# Designing a nanobody against the protease Prp

A leucine on a strand of Prp, the ribosomal processing cysteine protease of Bacillota, lies at the heart of this site, where the starting nanobody's CDR1 and CDR2 loops converge beside a target helix. Every structure and binding verdict here is computed, not measured.

Target sequence: MTRISFFQEGDLFTGFRAEGHTGYAPAGSDIVCAGISALLQSTVIALAELLAIPVELKTEKKTGLFICRLPAALTGEEREKADLLLRSAHRGLLRMADEYSEYLRVTIRGGGNNAETF

Starting nanobody: QVQLQESGGGLVQPGGSLRLSCIASGRTDDINQLGWFRQVPGKERTFVSGILWLFGSTYYVNSVKGRFTISRDRAKNTVYLQMNSLKPEDTAVYYCAAGDSFYKPDYWGQGTQVTVSS

Modelled complex:
């Protein structure tokens, strides 16, 4: 199962954490894994190259960890555009989770002390 | 552990060019932010340029845009900084850096001196 949490501060998304493998099919044949990867990676590319936001990325190959966070120093316009891109990914992943609920879980983590640090 | 080794520094006249190289070794599989900082004696290291390893997206400080180009060779685990139209104010020790953030790198090279003088 892949678990994906979107980080939220106030009403705005600030990033995501994806971890684990879907286990839907073997590597190379796993369409659920491919769909998740396409949504998350295209979102990061849009943040980095269309919005020119120097996103913070963390990966761990053994656990399937993939974290993306917005840097703290963004303009209001940058935050709103980044939020739209992150919400687009979140909406797409929710629809995939409805279809593939045994392989994908999507949640939102709100603001707080240690819950948002990695 | 990640080790970073720079090369390519030297003495050059104003308007000249240099190409810096940084070879990454060790546990490099999960490193996604690589880049260059520079330091003038008595001051803090400052960001010059960075690359998202996974996607190839690039970032530059305004003072080097159009003159410096960062690139990567994935097969050689190497990051390059092509420095053109060099100015005396580009004189510094240049450090390769890597980690999960362009603002707080986790790993540093030993540095390579770049001197631009008449």
């Amino acid at each position: 199962m892949t678990r994906i949490s979107f980080f939220q501060e106030g009403d705005l998304f600030t990033g995501f954490r994806a971890e684990g493998h879907t286990g839907y099919a073997p590597a190379g044949s796993d369409i659920v894994c491919a769909g998740i990867s396409a949504l998350l990676q295209s979102t990061v590319i849009a943040l980095a190259e269309l919005l020119a936001i120097p996103v913070e990325l963390k990966t761990e190959k053994k656990t399937g960890l993939f974290i993306c966070r917005l840097p703290a120093a963004l303009t209001g316009e940058e935050r709103e555009k980044a939020d739209l891109l992150l919400r687009s990914a979140h909406r797409g992943l929710l629809r995939m989770a409805d279809e593939y609920s045994e392989y994908l879980r999507v949640t939102i983590r709100g603001g707080g002390n240690n819950a948002e640090t990695f | 552990q990640v080790q970073l080794q720079e090369s390519g520094g030297g003495l050059v006249q104003p308007g000249g060019s240099l190409r810096l190289s940084c070879i990454a070794s060790g546990r490099t599989d999960d490193i996604n932010q690589l880049g260059w900082f520079r330091q003038v004696p008595g001051k803090e290291r400052t960001f010059v340029s960075g690359i998202l390893w996974l996607f190839g997206s690039t970032y530059y400080v305004n003072s080097v845009k159009g003159r410096f180009t960062i690139s990567r060779d994935r097969a050689k685990n190497t990051v390059y900084l092509q420095m053109n139209s060099l100015k005396p104010e580009d004189t510094a020790v240049y450090y390769c850096a890597a980690g999960d953030s362009f603002y707080k790198p986790d790993y540093w090279g030993q540095g390579t001196q770049v001197t631009v003088s008449s």

That leucine is target Leu57. Numbering runs sequentially along each chain, without an antibody scheme, and all substitutions are in the binder.

## Round 1

Q: In predicted binding, is Asp30Ser + Leu52Ser an improvement or a regression over the starting design?

A: A large regression, so the starting design remains the current lead. In CDR1, Asp30 rests against target Thr59 and Glu60 and hydrogen-bonds to the Lys61 backbone, while CDR2's Leu52 meets target Leu57. Serines may be too small to keep these contacts, but the variant cannot be placed reliably.

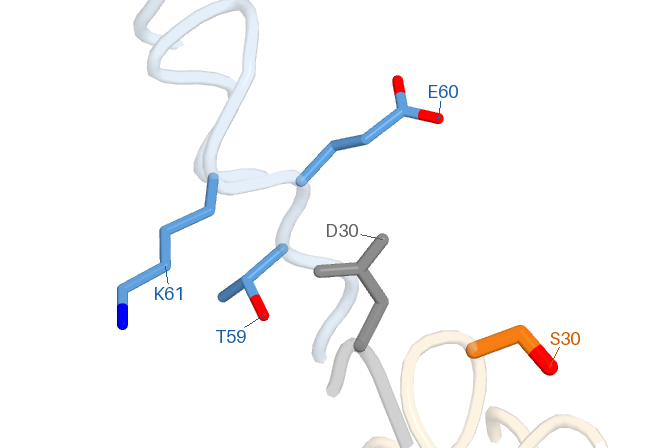
Asp30Ser, with the old side chain gray, the new one orange, and target Thr59, Glu60 and Lys61 blue. Dashes in these pictures mark polar contacts in a single prediction; the text goes by what most predictions agree on, which may be fewer bonds.

## Round 2

Q: Can Phe55Leu + Ser101Asn be regarded as beneficial for engaging the target?

A: No, it is predicted to be highly detrimental and is dropped. CDR2's Phe55 fits between the target's helix (Gln41, Val44, Ile45) and strands (Leu57, Phe66), and CDR3's Ser101 touches target Glu56. Leucine plausibly fills the ring's space poorly, though no dependable complex emerges to show it.

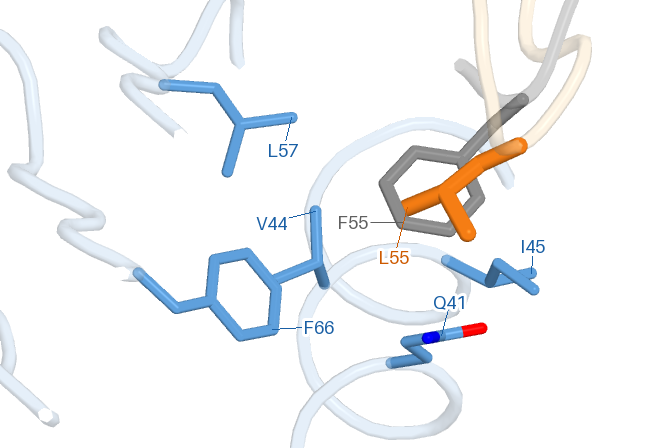
Phe55Leu among target Gln41, Val44, Ile45, Leu57 and Phe66.

## Round 3

Q: Would one expect Gln33Phe + Leu52Ser + Gly56Asp to bind less well than the current lead?

A: Yes, far weaker binding is expected, and the lead stands. Phenylalanine cannot reproduce the hydrogen bond from CDR1's Gln33 to the target Val55 backbone, and serine offers target Leu57 little hydrophobic surface. Binder Gly56 has no stable contact but may help CDR2 turn. The variant's placement is uncertain, and these possible causes cannot be separated.

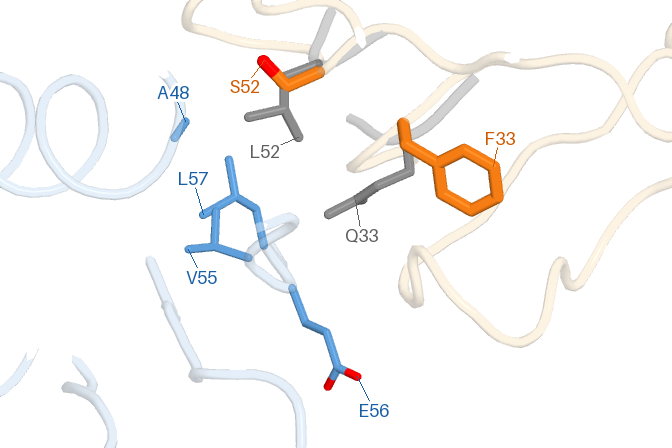
Gln33Phe + Leu52Ser near target Ala48, Val55, Glu56 and Leu57.

## Round 4

Q: Would Tyr59Phe + Asp100Asn + Tyr103Phe disrupt binding?

A: No, it enhances predicted binding and becomes the current lead. CDR2's residue 59 loses its hydrogen bond to the target Ile53 backbone, but its nonpolar ring now covers target Ala48 and Ala52 as well as Ile53 and Pro54.

In CDR3, Asn100 keeps aspartate's contact with target Lys58 and also settles against target Leu57, with a hydrogen bond between their backbones. Binder Phe103 retains target Pro54 but leaves Pro71. Broader packing and strand pairing may both contribute.

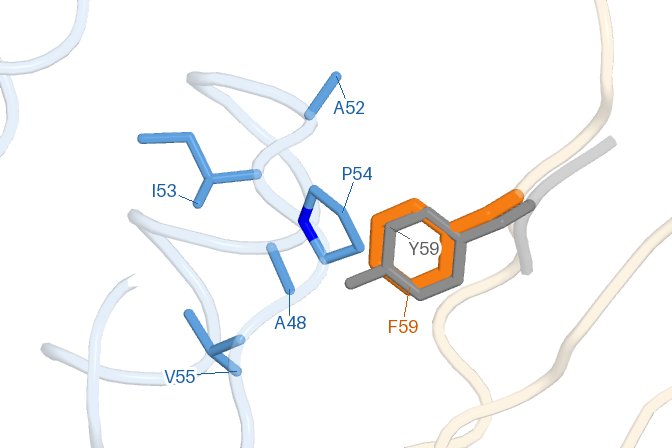
Tyr59Phe beside target Ala48, Ala52, Ile53 and Pro54.

## Round 5

Q: After Leu52Phe + Phe55Leu, does predicted binding go down?

A: Yes, steeply, so the swap is discarded. Binder Leu52 and Phe55 both touch target Leu57, and exchanging them leaves no trustworthy arrangement. Because the composition is unchanged, the shape at each position seems to matter beyond hydrophobicity alone.

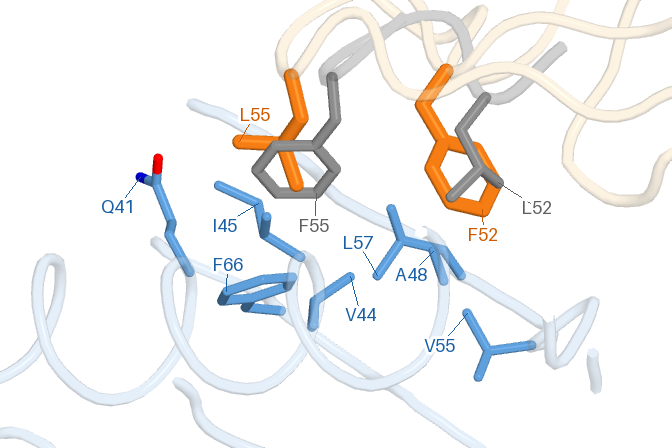
Leu52Phe + Phe55Leu near target Val44, Ile45, Leu57 and Phe66.

## Round 6

Q: Is Phe55Leu + Phe59Tyr + Asn100Arg an improvement or a regression over the current lead?

A: A large predicted regression, and it is not kept. The binder loses its ring beside target Val44 and Ile45, regains a hydroxyl near target Ile53, and brings a positive charge toward target Lys58. The new contacts are unresolved, but Phe55Leu is a recurring suspect.

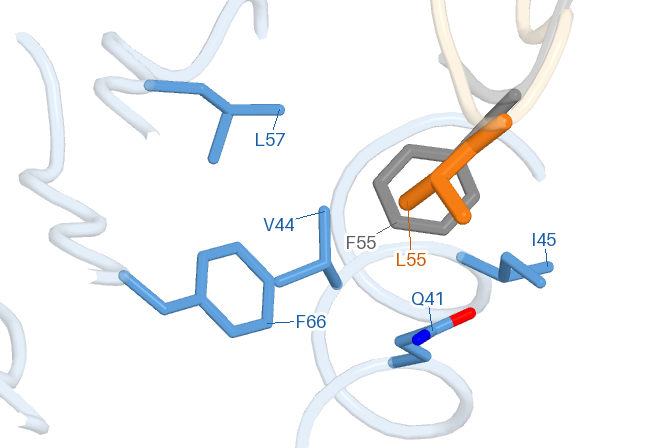
Phe55Leu with target Gln41, Val44, Ile45, Leu57 and Phe66.

## Round 7

Q: Can Leu54Met + Phe55Tyr be considered beneficial for binding?

A: Yes, it is predicted to help, and it becomes the current lead. Binder Tyr55 keeps the ring against target Gln41, Val44, Ile45 and Leu57, loses Phe66, and adds a hydrogen bond to Gln41. Tyrosine plausibly suits a hydrophobic patch with a polar rim.

CDR2's Met54 grazes target Gln41 and Thr59, where leucine makes no lasting contact, so it may share the credit. The gain comes even though binder Asn100 loses its packing and backbone bond with target Leu57.

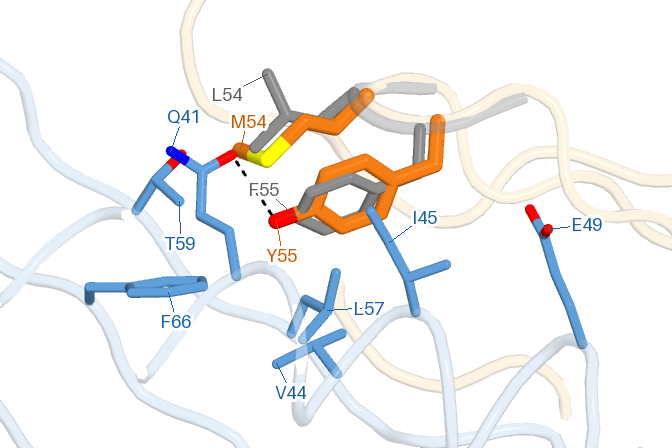
Leu54Met + Phe55Tyr near target Gln41, Val44, Ile45, Leu57 and Thr59.

## Round 8

Q: Would one anticipate weaker binding from Asp30Arg + Phe59Trp?

A: Yes, weaker binding is predicted, and the current lead stays. Binder Arg30 trades contact with target Thr59 for a salt bridge to Glu60. Binder Trp59 covers the same patch as phenylalanine and adds a hydrogen bond to the target Ala52 backbone. In CDR3, Asn100 regains its backbone bond to target Leu57, and Phe103 reaches target Pro71. These seemingly favorable contacts do not explain the decline.

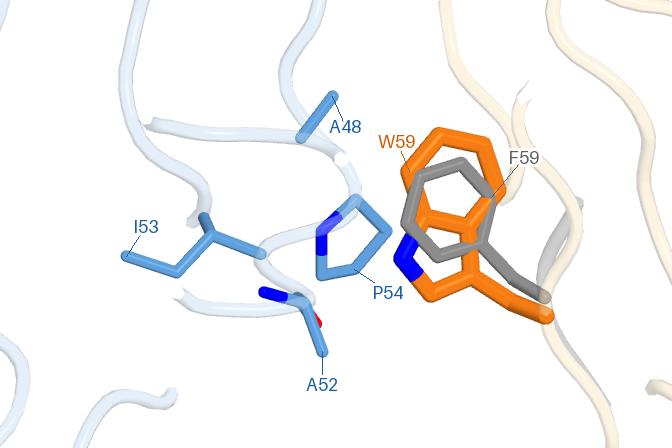
Phe59Trp beside target Ala48, Ala52, Ile53 and Pro54.

## Round 9

Q: Would Leu52Phe + Tyr55Glu + Ser101Arg disrupt binding?

A: Yes, severe disruption is predicted, and the variant is set aside without a credible binding geometry. Glutamate would put a charge against hydrophobic target Val44 and Ile45, probably at a high cost in lost hydration. Larger side chains beside target Leu57 and Glu56 may add crowding.

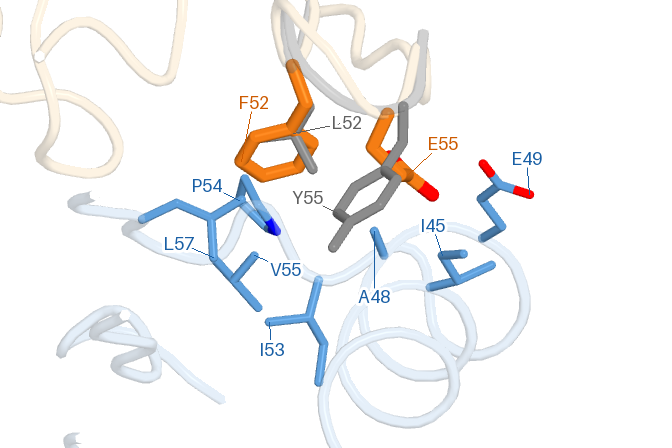
Leu52Phe + Tyr55Glu near target Ile45, Ala48, Glu49 and Leu57.

## Round 10

Q: Does binding fall after Tyr55Ile + Phe102Tyr?

A: Yes, predicted binding falls sharply, and the current lead holds. Isoleucine is hydrophobic but offers neither a flat ring nor a hydroxyl for target Gln41. CDR3's Phe102, which leans on target Pro54, also becomes more polar. Either change could matter, and the new contacts are uncertain.

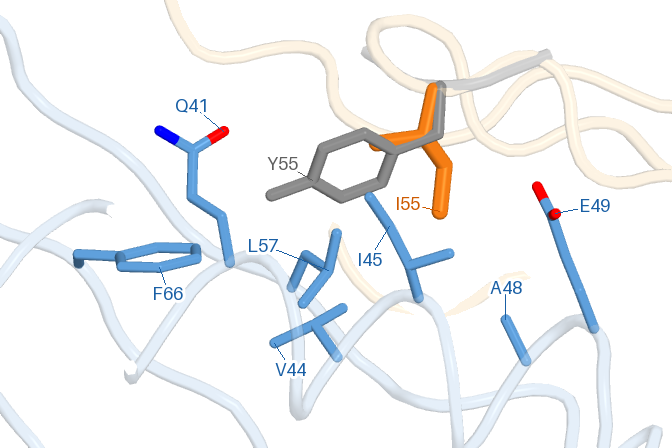
Tyr55Ile among target Gln41, Val44, Ile45 and Leu57.

## Round 11

Q: For binding, is Tyr55Leu + Ser57Thr a step forward or back?

A: A long step back in the prediction, so it is dropped. CDR2's Ser57 hydrogen-bonds to Glu49 on the target helix. Threonine retains a hydroxyl, which casts more suspicion on the binder's lost ring at 55. Without a reliable structure, however, crowding by threonine's methyl group remains possible.

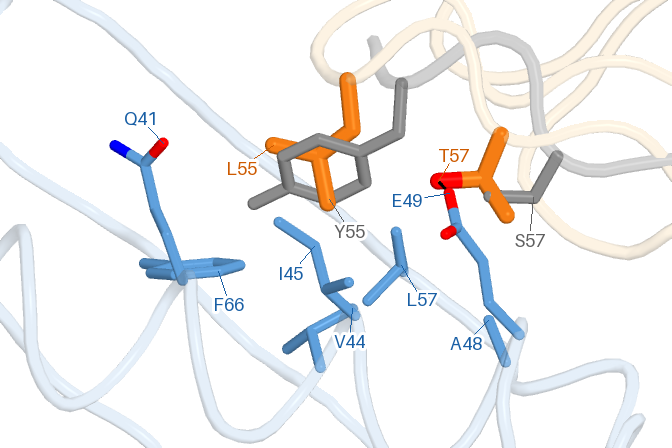
Tyr55Leu + Ser57Thr near target Gln41, Ile45, Glu49 and Leu57.

## Round 12

Q: Does Asp30Glu + Phe59Val benefit engagement of the target?

A: No, it is computed to be very harmful and is not adopted. Glutamate keeps the charge beside target Thr59 but lengthens the side chain. Valine is probably too short to span target Ala48, Ala52, Ile53 and Pro54 as the ring does, though where this variant sits is unclear.

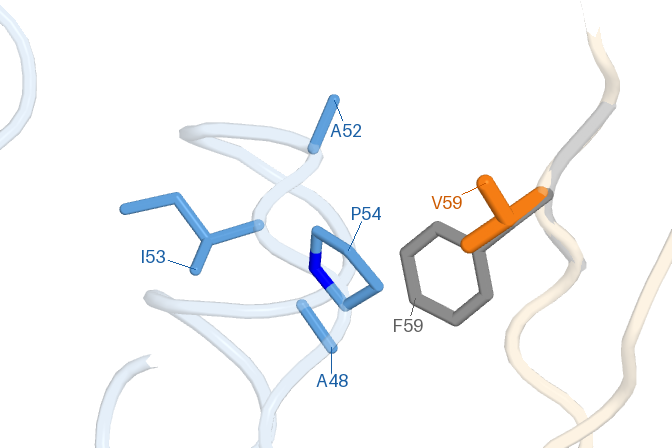
Phe59Val beside target Ala48, Ala52, Ile53 and Pro54.

## Round 13

Q: Should Leu52Pro + Tyr55Asp be expected to bind less well than the current lead?

A: Yes, much weaker binding is expected, and the lead is unchanged. Proline replaces a partner of target Leu57 and may distort the CDR2 backbone. Aspartate offers a short, charged group where a ring lies on target Val44 and Ile45. No convincing complex is available to test either explanation.

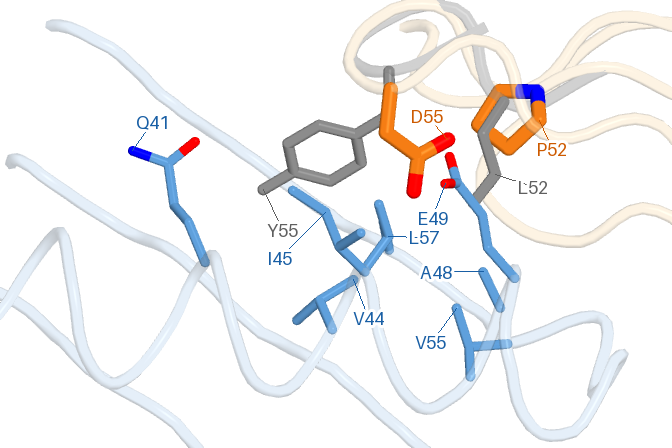
Leu52Pro + Tyr55Asp near target Gln41, Val44, Ile45 and Leu57.

## Round 14

Q: Would Gln33Ile + Phe59Tyr disrupt binding?

A: No, modelled binding improves, making this the current lead. Binder Ile33 gives up glutamine's hydrogen bond to the target Val55 backbone and only brushes target Val55 and Leu57. Binder Tyr59 preserves phenylalanine's packing and adds hydrogen bonds to the backbones of target Ala48 and Ile53. Binder Asn100 also recovers its packing and backbone bond with target Leu57.

Round 4 removes this same hydroxyl and also improves, so its value may depend on the accompanying substitutions.

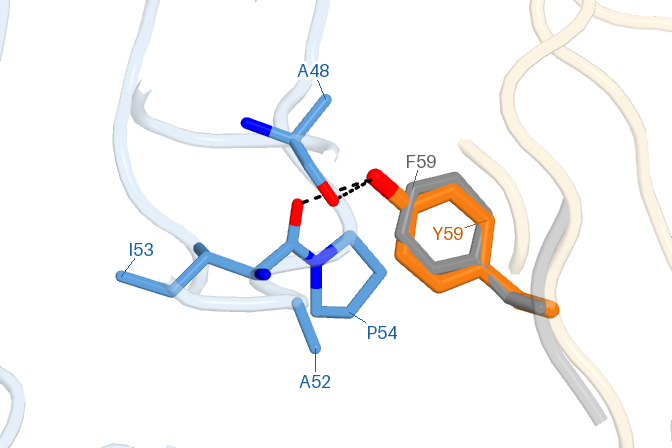
Phe59Tyr beside target Ala48, Ala52, Ile53 and Pro54.

## Round 15

Q: After Ser57Gly + Tyr59Phe, does predicted binding decline?

A: Yes, drastically, and neither substitution is kept. The pair removes the hydroxyls that bond to target Glu49 and to the target backbone at Ala48 and Ile53, and the variant has no well-defined placement. Earlier leads tolerate binder Phe59, so losing Ser57, or both hydroxyls together, seems the likelier cause.

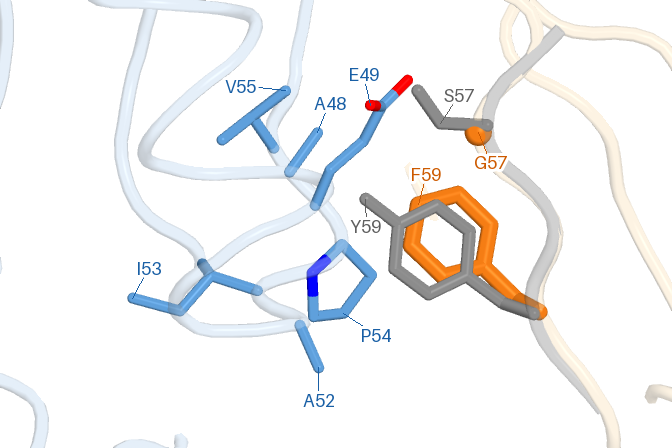
Ser57Gly + Tyr59Phe near target Ala48, Glu49, Ile53 and Pro54.

## Round 16

Q: On the current lead, is Asp30Ser + Leu52Ser an improvement or a regression?

A: A large predicted regression, as in round 1, and again it is discarded with its contacts unresolved. In the lead, binder Asp30 still meets target Thr59 and the Lys61 backbone, and binder Leu52 still touches target Leu57. Gains elsewhere apparently cannot compensate for shortening both side chains.

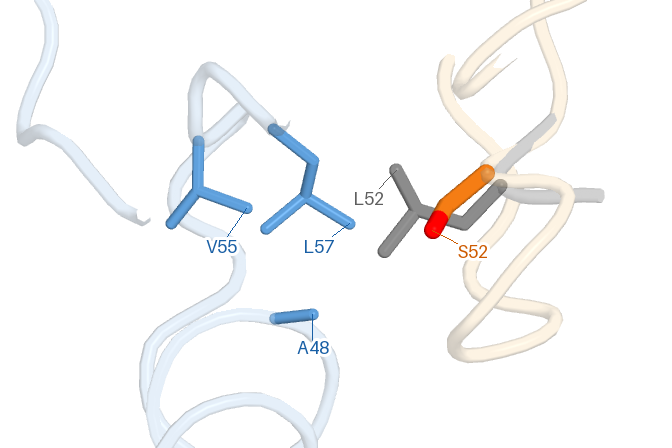
Leu52Ser near target Ala48, Val55 and Leu57.

## Round 17

Q: Can Asp30Ser + Tyr55Phe + Asn100Lys be regarded as beneficial?

A: No, it is predicted to be strongly detrimental, so the current lead remains. The substitutions remove the hydroxyl that bonds to target Gln41, endanger the bond to target Lys61, and add positive charge near target Lys58. The resulting geometry is uncertain, but earlier leads carry binder Phe55, which points toward the other changes or their combination.

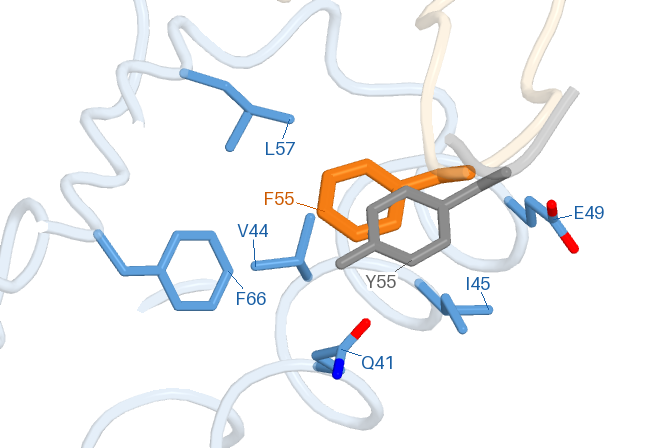
Tyr55Phe among target Gln41, Val44, Ile45 and Phe66.

## Round 18

Q: Would one expect Asn32Phe + Ser101Thr to weaken binding?

A: Yes, far weaker binding is expected, and the pair is left behind. CDR1's Asn32 lies against target Leu57 and Thr59 and hydrogen-bonds to the latter. A phenyl ring cannot make that bond and may crowd the strand, while threonine adds bulk beside target Glu56. The variant's model is too uncertain to confirm either effect.

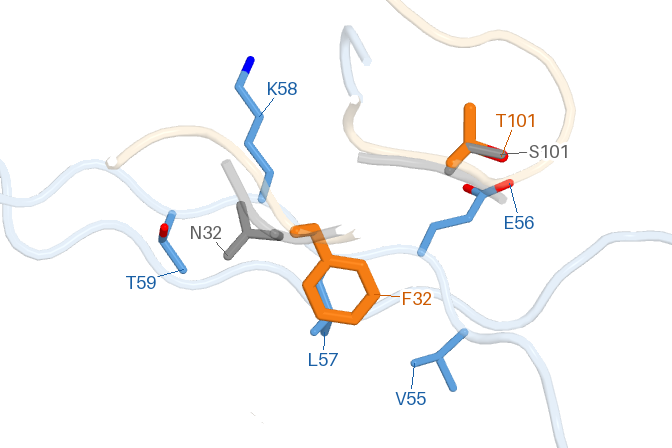
Asn32Phe + Ser101Thr along target Glu56, Leu57, Lys58 and Thr59.

## What Prp wants from a binder

The best design is the round 14 lead, with a confidently modelled interface and far better predicted binding than the start. It carries Gln33Ile + Leu54Met + Phe55Tyr + Asp100Asn + Tyr103Phe, with position 59 back at tyrosine.

Final nanobody: QVQLQESGGGLVQPGGSLRLSCIASGRTDDINILGWFRQVPGKERTFVSGILWMYGSTYYVNSVKGRFTISRDRAKNTVYLQMNSLKPEDTAVYYCAAGNSFFKPDYWGQGTQVTVSS

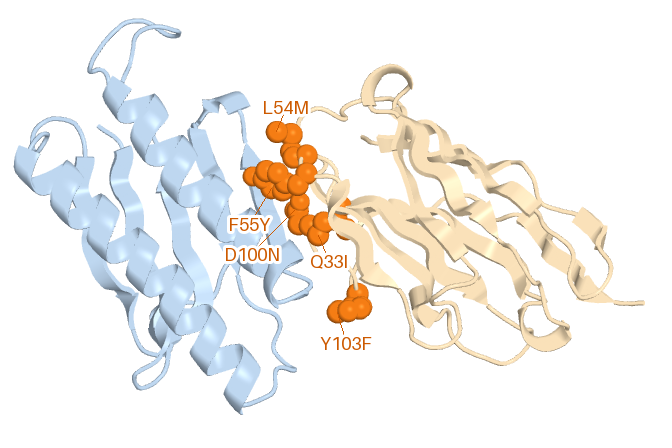
The final complex, with the target pale blue, the binder pale orange, and side chains that differ from the start as orange spheres.

The predictions favor aromatic anchors in CDR2. Binder position 55 suits a ring against target Val44 and Ile45, with tyrosine also bonding to Gln41. Binder position 59 suits phenylalanine or tyrosine over target Ala48, Ala52, Ile53 and Pro54, with tyrosine also reaching the backbone.

Around these anchors, the favored binders keep hydrophobic Leu52 on target Leu57, along with compact hydrogen-bonding residues: Ser57 for target Glu49, Asn32 for target Thr59, and Asp30 for the target Lys61 backbone. In CDR3, they place neutral Asn100 along the target strand, small Ser101 beside target Glu56, and Phe102 and Phe103 on target Pro54.

The predictions disfavor variants with aliphatic or acidic residues at binder position 55, serine, proline or phenylalanine at 52, valine or tryptophan at 59, or a positive charge at 100. Every round changes several residues together, so these preferences are inferences, best supported at the repeatedly varied positions 52 and 55.